# A minibinder against Paramecium dynein light chain

The starting design is a 90-residue minibinder that lays a five-stranded sheet across the strands of its target, dynein light chain from Paramecium, with one edge reaching a target helix. All structures here are predicted, and all outcomes are computed from the modelled interface rather than measured.

Target sequence: MSFDKLQPVIKQIDMSDEMQREVIEVSRQAIDKSSTDQQIASYIKDELRAKYHGTWHCIVGRNFGSYVTHETKHYIYFYIGQLAIMLFKTG

Starting design: EEFDYEAEGFEILMEDEDVEITAYLKISDEPPDSPDFVGIFLSRQRDDDGELRFYLLVQRGGRMTYTRFADEAAFAAAARAAVAEARAAQ

The two are predicted to dock like this:
Amino acid sequence: MSFDKLQPVIKQIDMSDEMQREVIEVSRQAIDKSSTDQQIASYIKDELRAKYHGTWHCIVGRNFGSYVTHETKHYIYFYIGQLAIMLFKTG
Amino acid sequence: EEFDYEAEGFEILMEDEDVEITAYLKISDEPPDSPDFVGIFLSRQRDDDGELRFYLLVQRGGRMTYTRFADEAAFAAAARAAVAEARAAQ
């Protein structure tokens, strides 16, 4: 099944509805254009850095922990299929 | 001397042009979505001011906190201490 047909499963979010939609779209593009989890993470981070200010962190994979609460700003943790994506801004 | 992420037990999740690194170490045996999960992310990248910064991010007790360093030696010492403390608590 293609990743672009899968609905994202949001586990945790602290960002505007508009930014959420942009992040999900950028993430689908990253998955479509990339061969590895590292490339996906780099793609997402580069796109958000270009569109928004601050320092962004993006983790993509299957085996890292999820959070219930956080001290960072502009935060999302979600799945597309079995791929977990955690993205947040620190400054 | 540079911090050797893999020698310290971390898996590199992202590395871009030898400037940006994201690395991860799973400490606990808990499932990834458990609030009892313990893990450590390390990140190196340039902030908006163009300066290289090092981030120690600790997942513990259902929360992620971070510390930012400008100095790699201070970052390395803190990262080693965080790993040792987390492992001793297991």
């Amino acid at each position: 099944m293609s990743f672009d047909k899968l609905q994202p499963v949001i586990k945790q979010i602290d960002m505007s509805d508009e930014m959420q939609r942009e992040v999900i779209e950028v993430s689908r593009q990253a998955i479509d254009k990339s061969s590895t989890d590292q490339q996906i993470a780099s793609y997402i981070k580069d796109e958000l850095r270009a569109k928004y200010h601050g320092t962004w962190h993006c983790i993509v994979g299957r085996n890292f922990g999820s959070y219930v609460t956080h001290e960072t700003k502009h935060y999302i943790y979600f799945y597309i299929g079995q791929l977990a994506i955690m993205l947040f801004k620190t400054g | 001397e540079e911090f050797d992420y893999e020698a310290e037990g971390f898996e590199i999740l992202m590395e871009d042009e030898d400037v940006e690194i994201t690395a991860y170490l799973k400490i606990s045996d808990e499932p990834p979505d458990s609030p009892d999960f313990v893990g450590i992310f390390l990140s190196r990248q340039r902030d908006d001011d163009g300066e290289l910064r090092f981030y120690l991010l600790v997942q513990r007790g259902g929360r992620m906190t971070y510390t930012r360093f400008a100095d790699e030696a201070a970052f390395a010492a803190a990262a080693r201490a965080a790993v040792a403390e987390a492992r001793a608590a297991q």

At the center, binder F41, L57 and M64 cover a hydrophobic patch formed by target I59, F64, M86 and F88. On one side, binder M14 rests against the helix and binder E20 forms salt bridges with target K45 and R49. On the other, the binder's fifth strand hydrogen-bonds to target T69 and E71.

Each variant is compared with the parent sequence, the best design up to that point. Swaps are always in the binder.

## The first strand and the center of the sheet

L13P, in the first strand, is predicted to impair binding. The leucine only grazes target Q38 and I59. Proline settles against target Q38, while binder M14 loses contact with target S42. Proline lacks a backbone NH and may distort the strand.

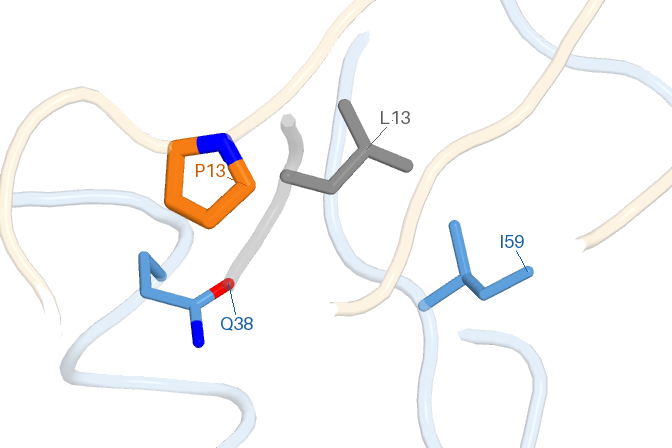
L13P near target Q38 and I59, with the old side chain in gray, the new one in orange and target residues in blue. Dashes in these pictures mark polar contacts in a single prediction; some don't hold up in repeat predictions, and the text doesn't count them.

With D16F, further along that strand, predicted binding is reduced. The aspartate lies at the fringe of the interface by target S42, and the variant cannot be placed reliably. An aromatic ring may be ill suited to this polar stretch of helix.

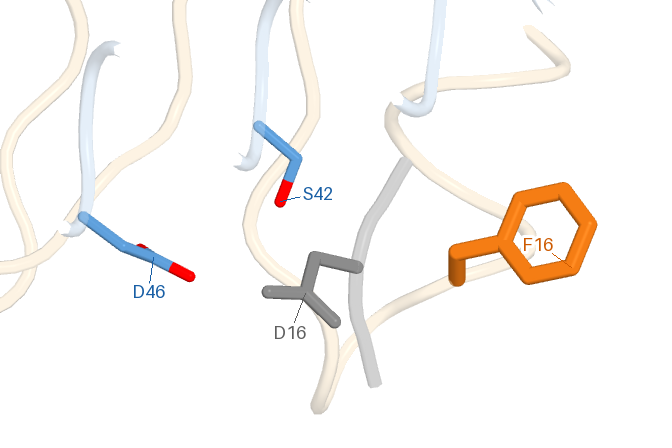
D16F near target S42 and D46, with the variant laid onto the parent's pose.

F41W, in the third strand, is computed to be unfavorable. Phenylalanine nestles against target I59, F64 and M86, whereas tryptophan leaves the binding mode uncertain. The larger ring plausibly overfills the space.

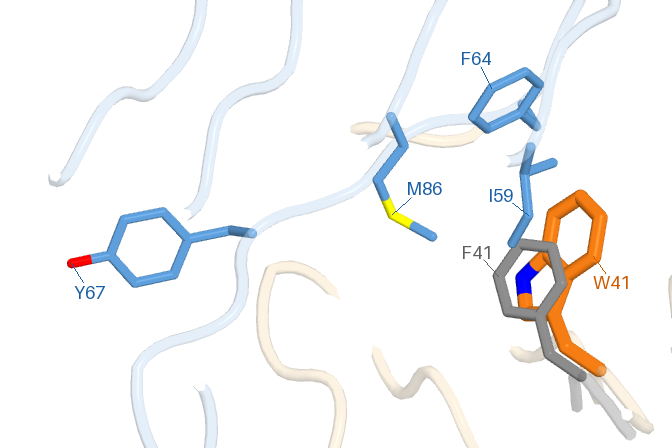
F41W among target I59, F64, Y67 and M86.

Together, L13H and Q59Y greatly reduce predicted binding. Binder L13 makes only marginal contact, but Q59, in the binder's fourth strand, hydrogen-bonds to the backbone of target G65 and lies against target Y67. No dependable complex emerges. Tyrosine may be unable to reproduce that bond, though either swap could be responsible.

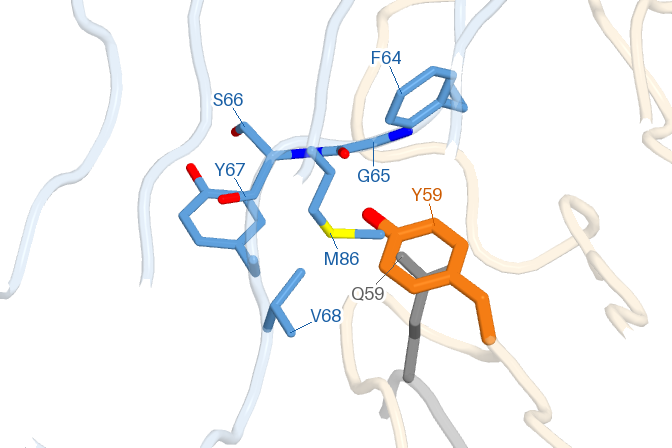
Q59Y with target F64 through V68 and M86.

The pair M14E and Y66L is predicted to impair binding. In the parent sequence, the methionine touches target A41 and S42, and the fifth-strand tyrosine covers target E71, T72 and T90. The variant's placement is uncertain, so a partly buried charge and a lost aromatic surface are both only possible causes.

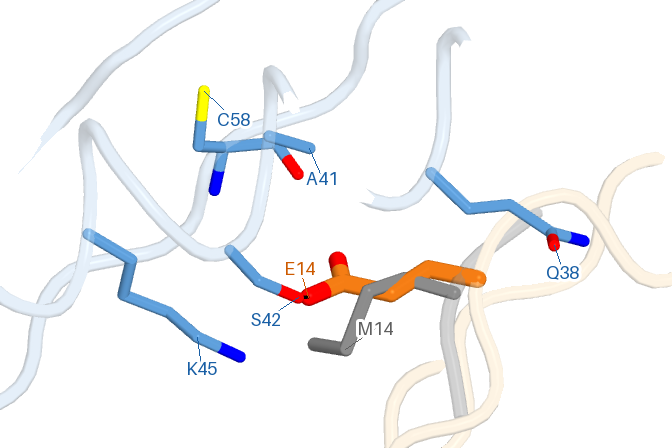
M14E near target Q38, A41, S42 and K45.

With E15V and F41I, predicted binding is improved. Binder position 15 stays peripheral, the valine just brushing target Q38 and S42. Isoleucine keeps contact with target I59 but gives up target F64 and M86, while binder D16 gains contact with target S42 and a salt bridge to target K45. Both new side chains are β-branched and may steady their strands, but neither can be credited alone. This variant becomes the parent sequence.

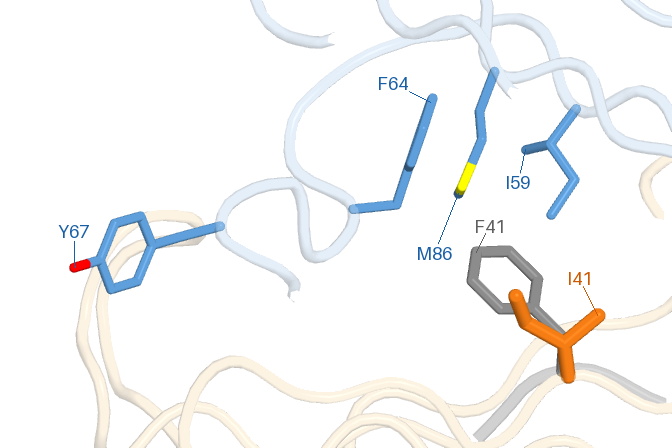
F41I among target I59, F64, Y67 and M86.

## The fifth strand and its neighbors

M64Y is computed to be unfavorable. Methionine reaches target F88 while its backbone pairs with target T69 and E71. Tyrosine meets target H70 instead, and binder T65 and Y66 lose interactions with target E71. The rigid ring seems to pull this strand out of its pairing.

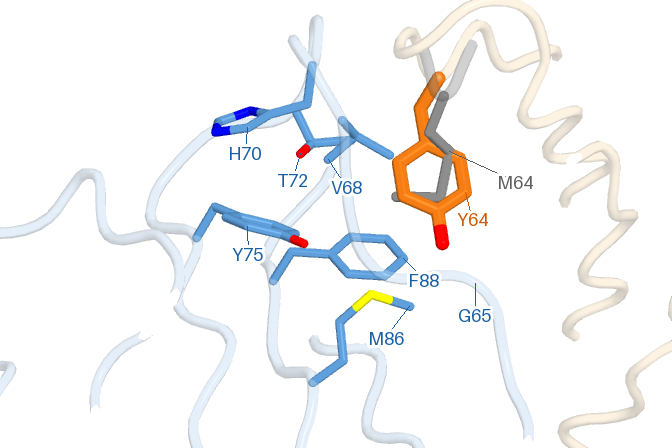
M64Y with target V68, H70, M86 and F88.

Combining R63V with Y66L is predicted to impair binding severely. The arginine only skims the target loop around T69, whereas the tyrosine lies on target E71, T72 and T90. The variant finds no convincing position on the target. Y66L has now appeared in two unfavorable pairs, which casts suspicion on it without isolating it.

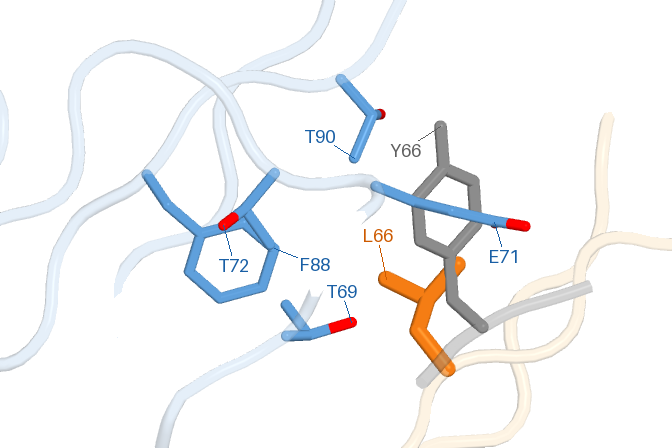
Y66L near target T69, E71, T72, F88 and T90.

Predicted binding is reduced by G62L with Y66H. The loop leucine keeps glycine's backbone bond to target T69 and adds contact with target Y67. Histidine bonds to the backbone of target E71 and touches target T90, but no longer covers target E71 and T72. The salt bridge from binder D16 to target K45 also disappears, and these losses may outweigh the gains.

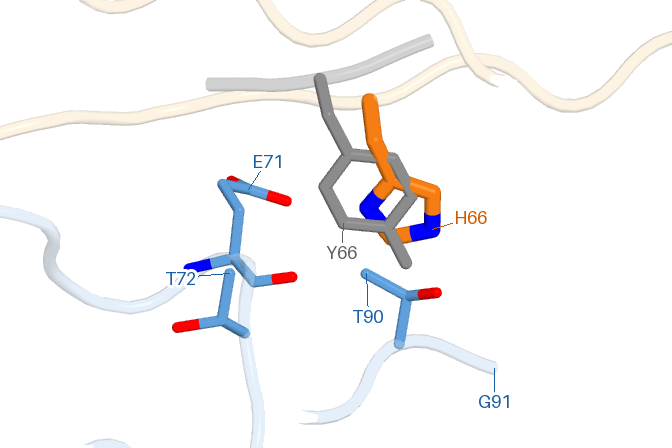
Y66H near target E71, T72, T90 and G91.

T65Y is predicted to impair binding. Threonine leans on target E71, while tyrosine makes no consistent contact with the target. The swap appears to trade a useful, strand-favoring residue for unused bulk.

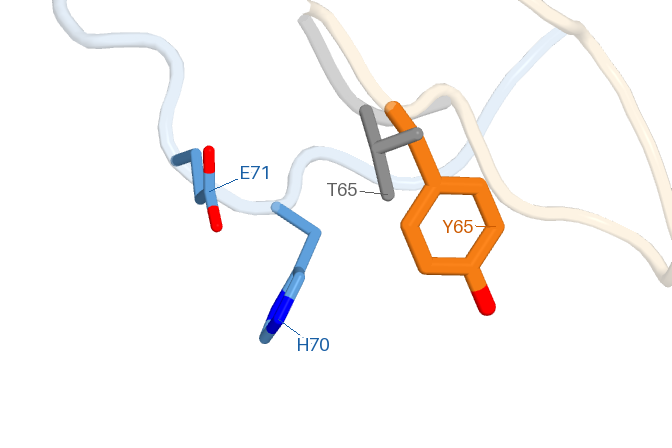
T65Y beside target H70 and E71.

Y55F and R63L together are computed to be unfavorable. In the fourth strand, phenylalanine retains tyrosine's contacts with target T55, H57 and T90, and leucine sits against target T69, which arginine only skimmed. The contacts do not explain this result.

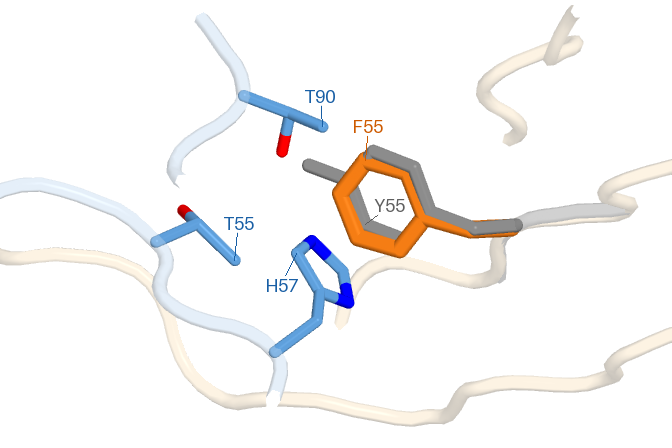
Y55F with target T55, H57 and T90.

## The third strand and nearby loops

With V15E and Q45L, predicted binding is reduced. The third-strand leucine touches target H57 in addition to glutamine's partner, target T55. The restored glutamate remains marginal near target Q38, but binder D16 loses contact with target S42, as does binder F37 with target F64. This variant alone cannot separate the two swaps.

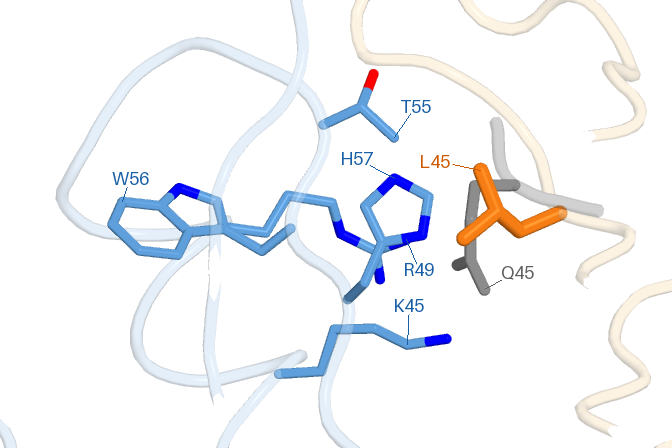
Q45L near target K45, R49, T55, W56 and H57.

F37H with I41F is predicted to improve binding. In the loop, phenylalanine rested on target F64 and G65, whereas histidine lies along target G65 and S66 and hydrogen-bonds to the glycine's backbone. The restored binder F41 regains target F64 and M86, and binder L13 now reaches target F64 too. A polar ring may suit the exposed backbone, although the gain belongs to the pair. Both swaps are carried forward.

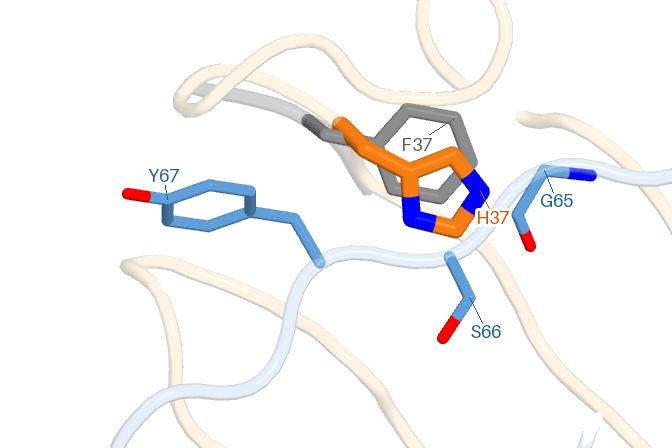
F37H beside target G65, S66 and Y67, with the old binder laid onto the new pose.

L57D and G62D are computed to be strongly unfavorable together. In the parent sequence, the fourth-strand leucine contacts target F88 and the glycine pairs with the backbone of target T69. The variant has no trustworthy placement. Burying a carboxylate against the hydrophobic patch is a likely cost, and losing glycine's flexibility may add to it.

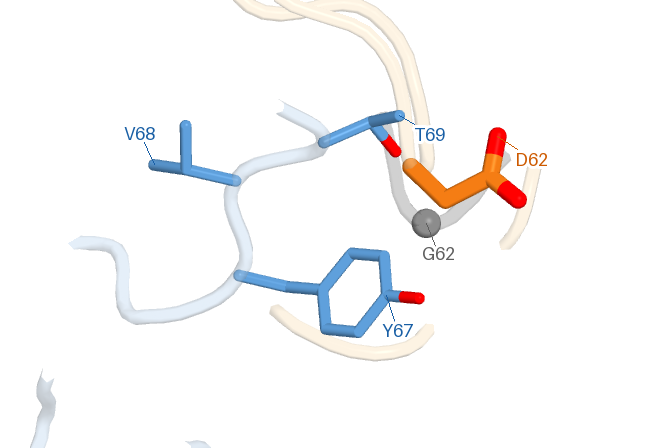
G62D near target Y67, V68 and T69.

Q45L on its own improves predicted binding. Glutamine here hydrogen-bonds to target H57 and the backbone of target W56. Leucine gives up those bonds and fits against target K45, T55 and H57, while binder M14 settles onto target A41, S42 and K45. The nonpolar portions of these polar target residues apparently make a good seat for leucine. The earlier loss with this swap may therefore reflect V15E or the different parent sequence. Q45L is kept.

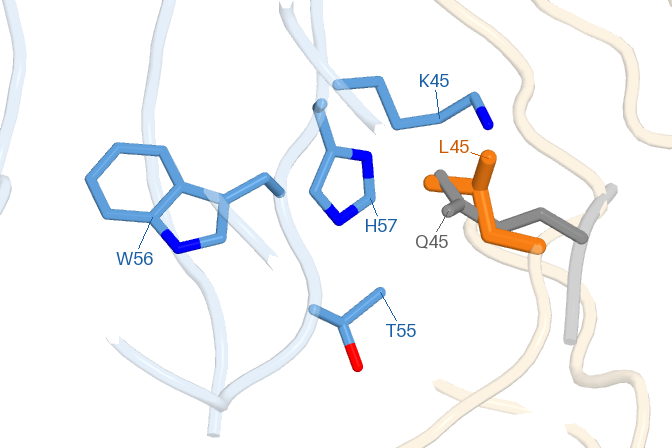
Q45L with target K45, T55, W56 and H57.

F41I with Y66T is computed to be favorable. Isoleucine now contacts target M86 and F88 rather than phenylalanine's set of target I59, F64 and M86, and binder Y24 picks up target I59. Threonine preserves the contact with target T90, which is all the tyrosine still held. Compact β-branched residues may be enough when neighbors cover the patch, but their separate effects are unknown. Both enter the parent sequence.

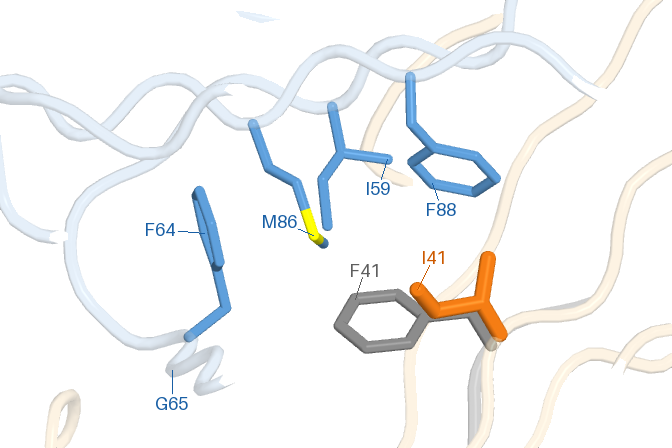
F41I among target I59, F64, G65, M86 and F88.

## The margins of the interface

E20Y with R46L sharply reduces predicted binding. The second-strand glutamate's salt bridges to target K45 and R49 vanish, and tyrosine lies against target Q38 instead. Binder position 46 makes only glancing contact before and after, while the first strand's contacts rearrange. Lost charge pairing is the likeliest explanation, though E20Y is not tested alone.

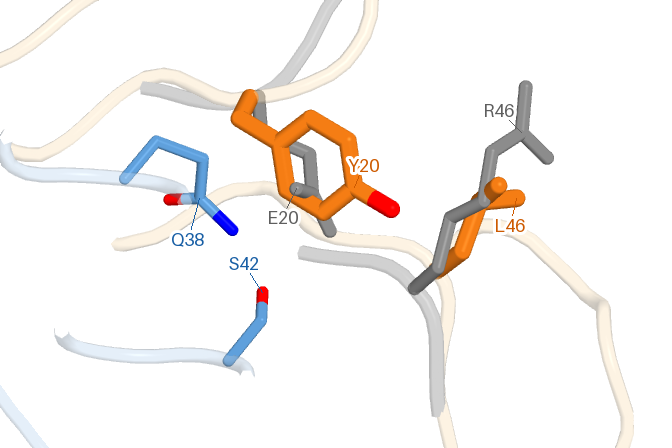
E20Y and R46L with target Q38 and S42, with the old binder laid onto the new pose.

P35V is predicted to impair binding. Both residues touch target Y67 from the loop, but binder Q59 loses its hydrogen bond to that residue's backbone. Proline's rigidity may help keep this region aligned.

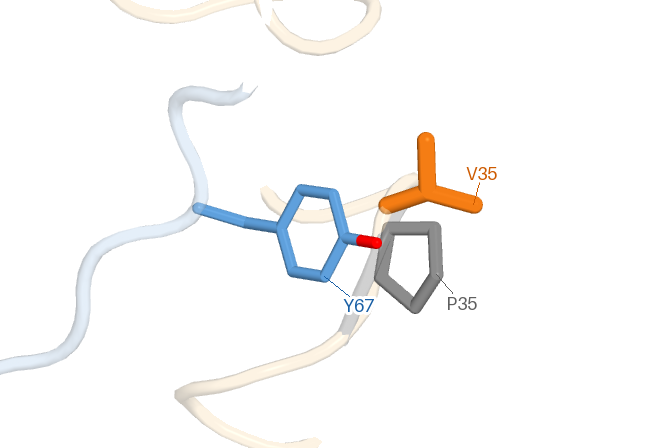
P35V beside target Y67.

## The whole interface

The best design is the variant that introduces F41I with Y66T. It differs from the start by E15V, F37H, F41I, Q45L and Y66T. Its predicted binding is greatly improved over the start, and its interface is modelled with confidence.

Final design: EEFDYEAEGFEILMVDEDVEITAYLKISDEPPDSPDHVGIILSRLRDDDGELRFYLLVQRGGRMTTTRFADEAAFAAAARAAVAEARAAQ

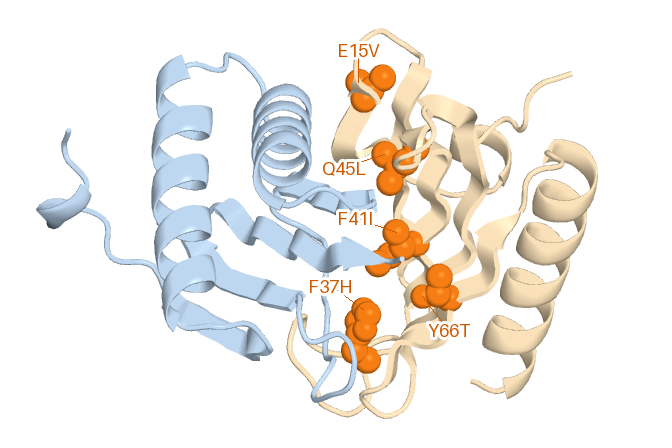
The final complex, with the target in pale blue, the binder in pale orange and side chains that differ from the start as orange spheres.

The predictions favor a sheet with medium-sized hydrophobic side chains at its center: binder I41, L57 and M64 over target F88 and its neighbors, L13 and Y24 over target I59 and F64, and L45 against target K45, T55 and H57. Binder position 41 accepts phenylalanine or isoleucine depending on context.

Around this center, they favor acidic binder D16 and E20 facing the helix's basic residues, with binder M14 and V15 resting on the same helix. Binder H37, Q59 and G62 supply hydrogen bonds to the target's loop backbone, and binder T66 suffices against target T90. Proline is preferred to valine at binder position 35.

They disfavor proline at binder position 13 and added aromatic bulk at positions 16, 41, 64 and 65. With less certainty, because the evidence comes from paired swaps, they also argue against acidic residues at binder positions 14 and 57, replacing binder Q59 with tyrosine, and removing the charge of binder E20.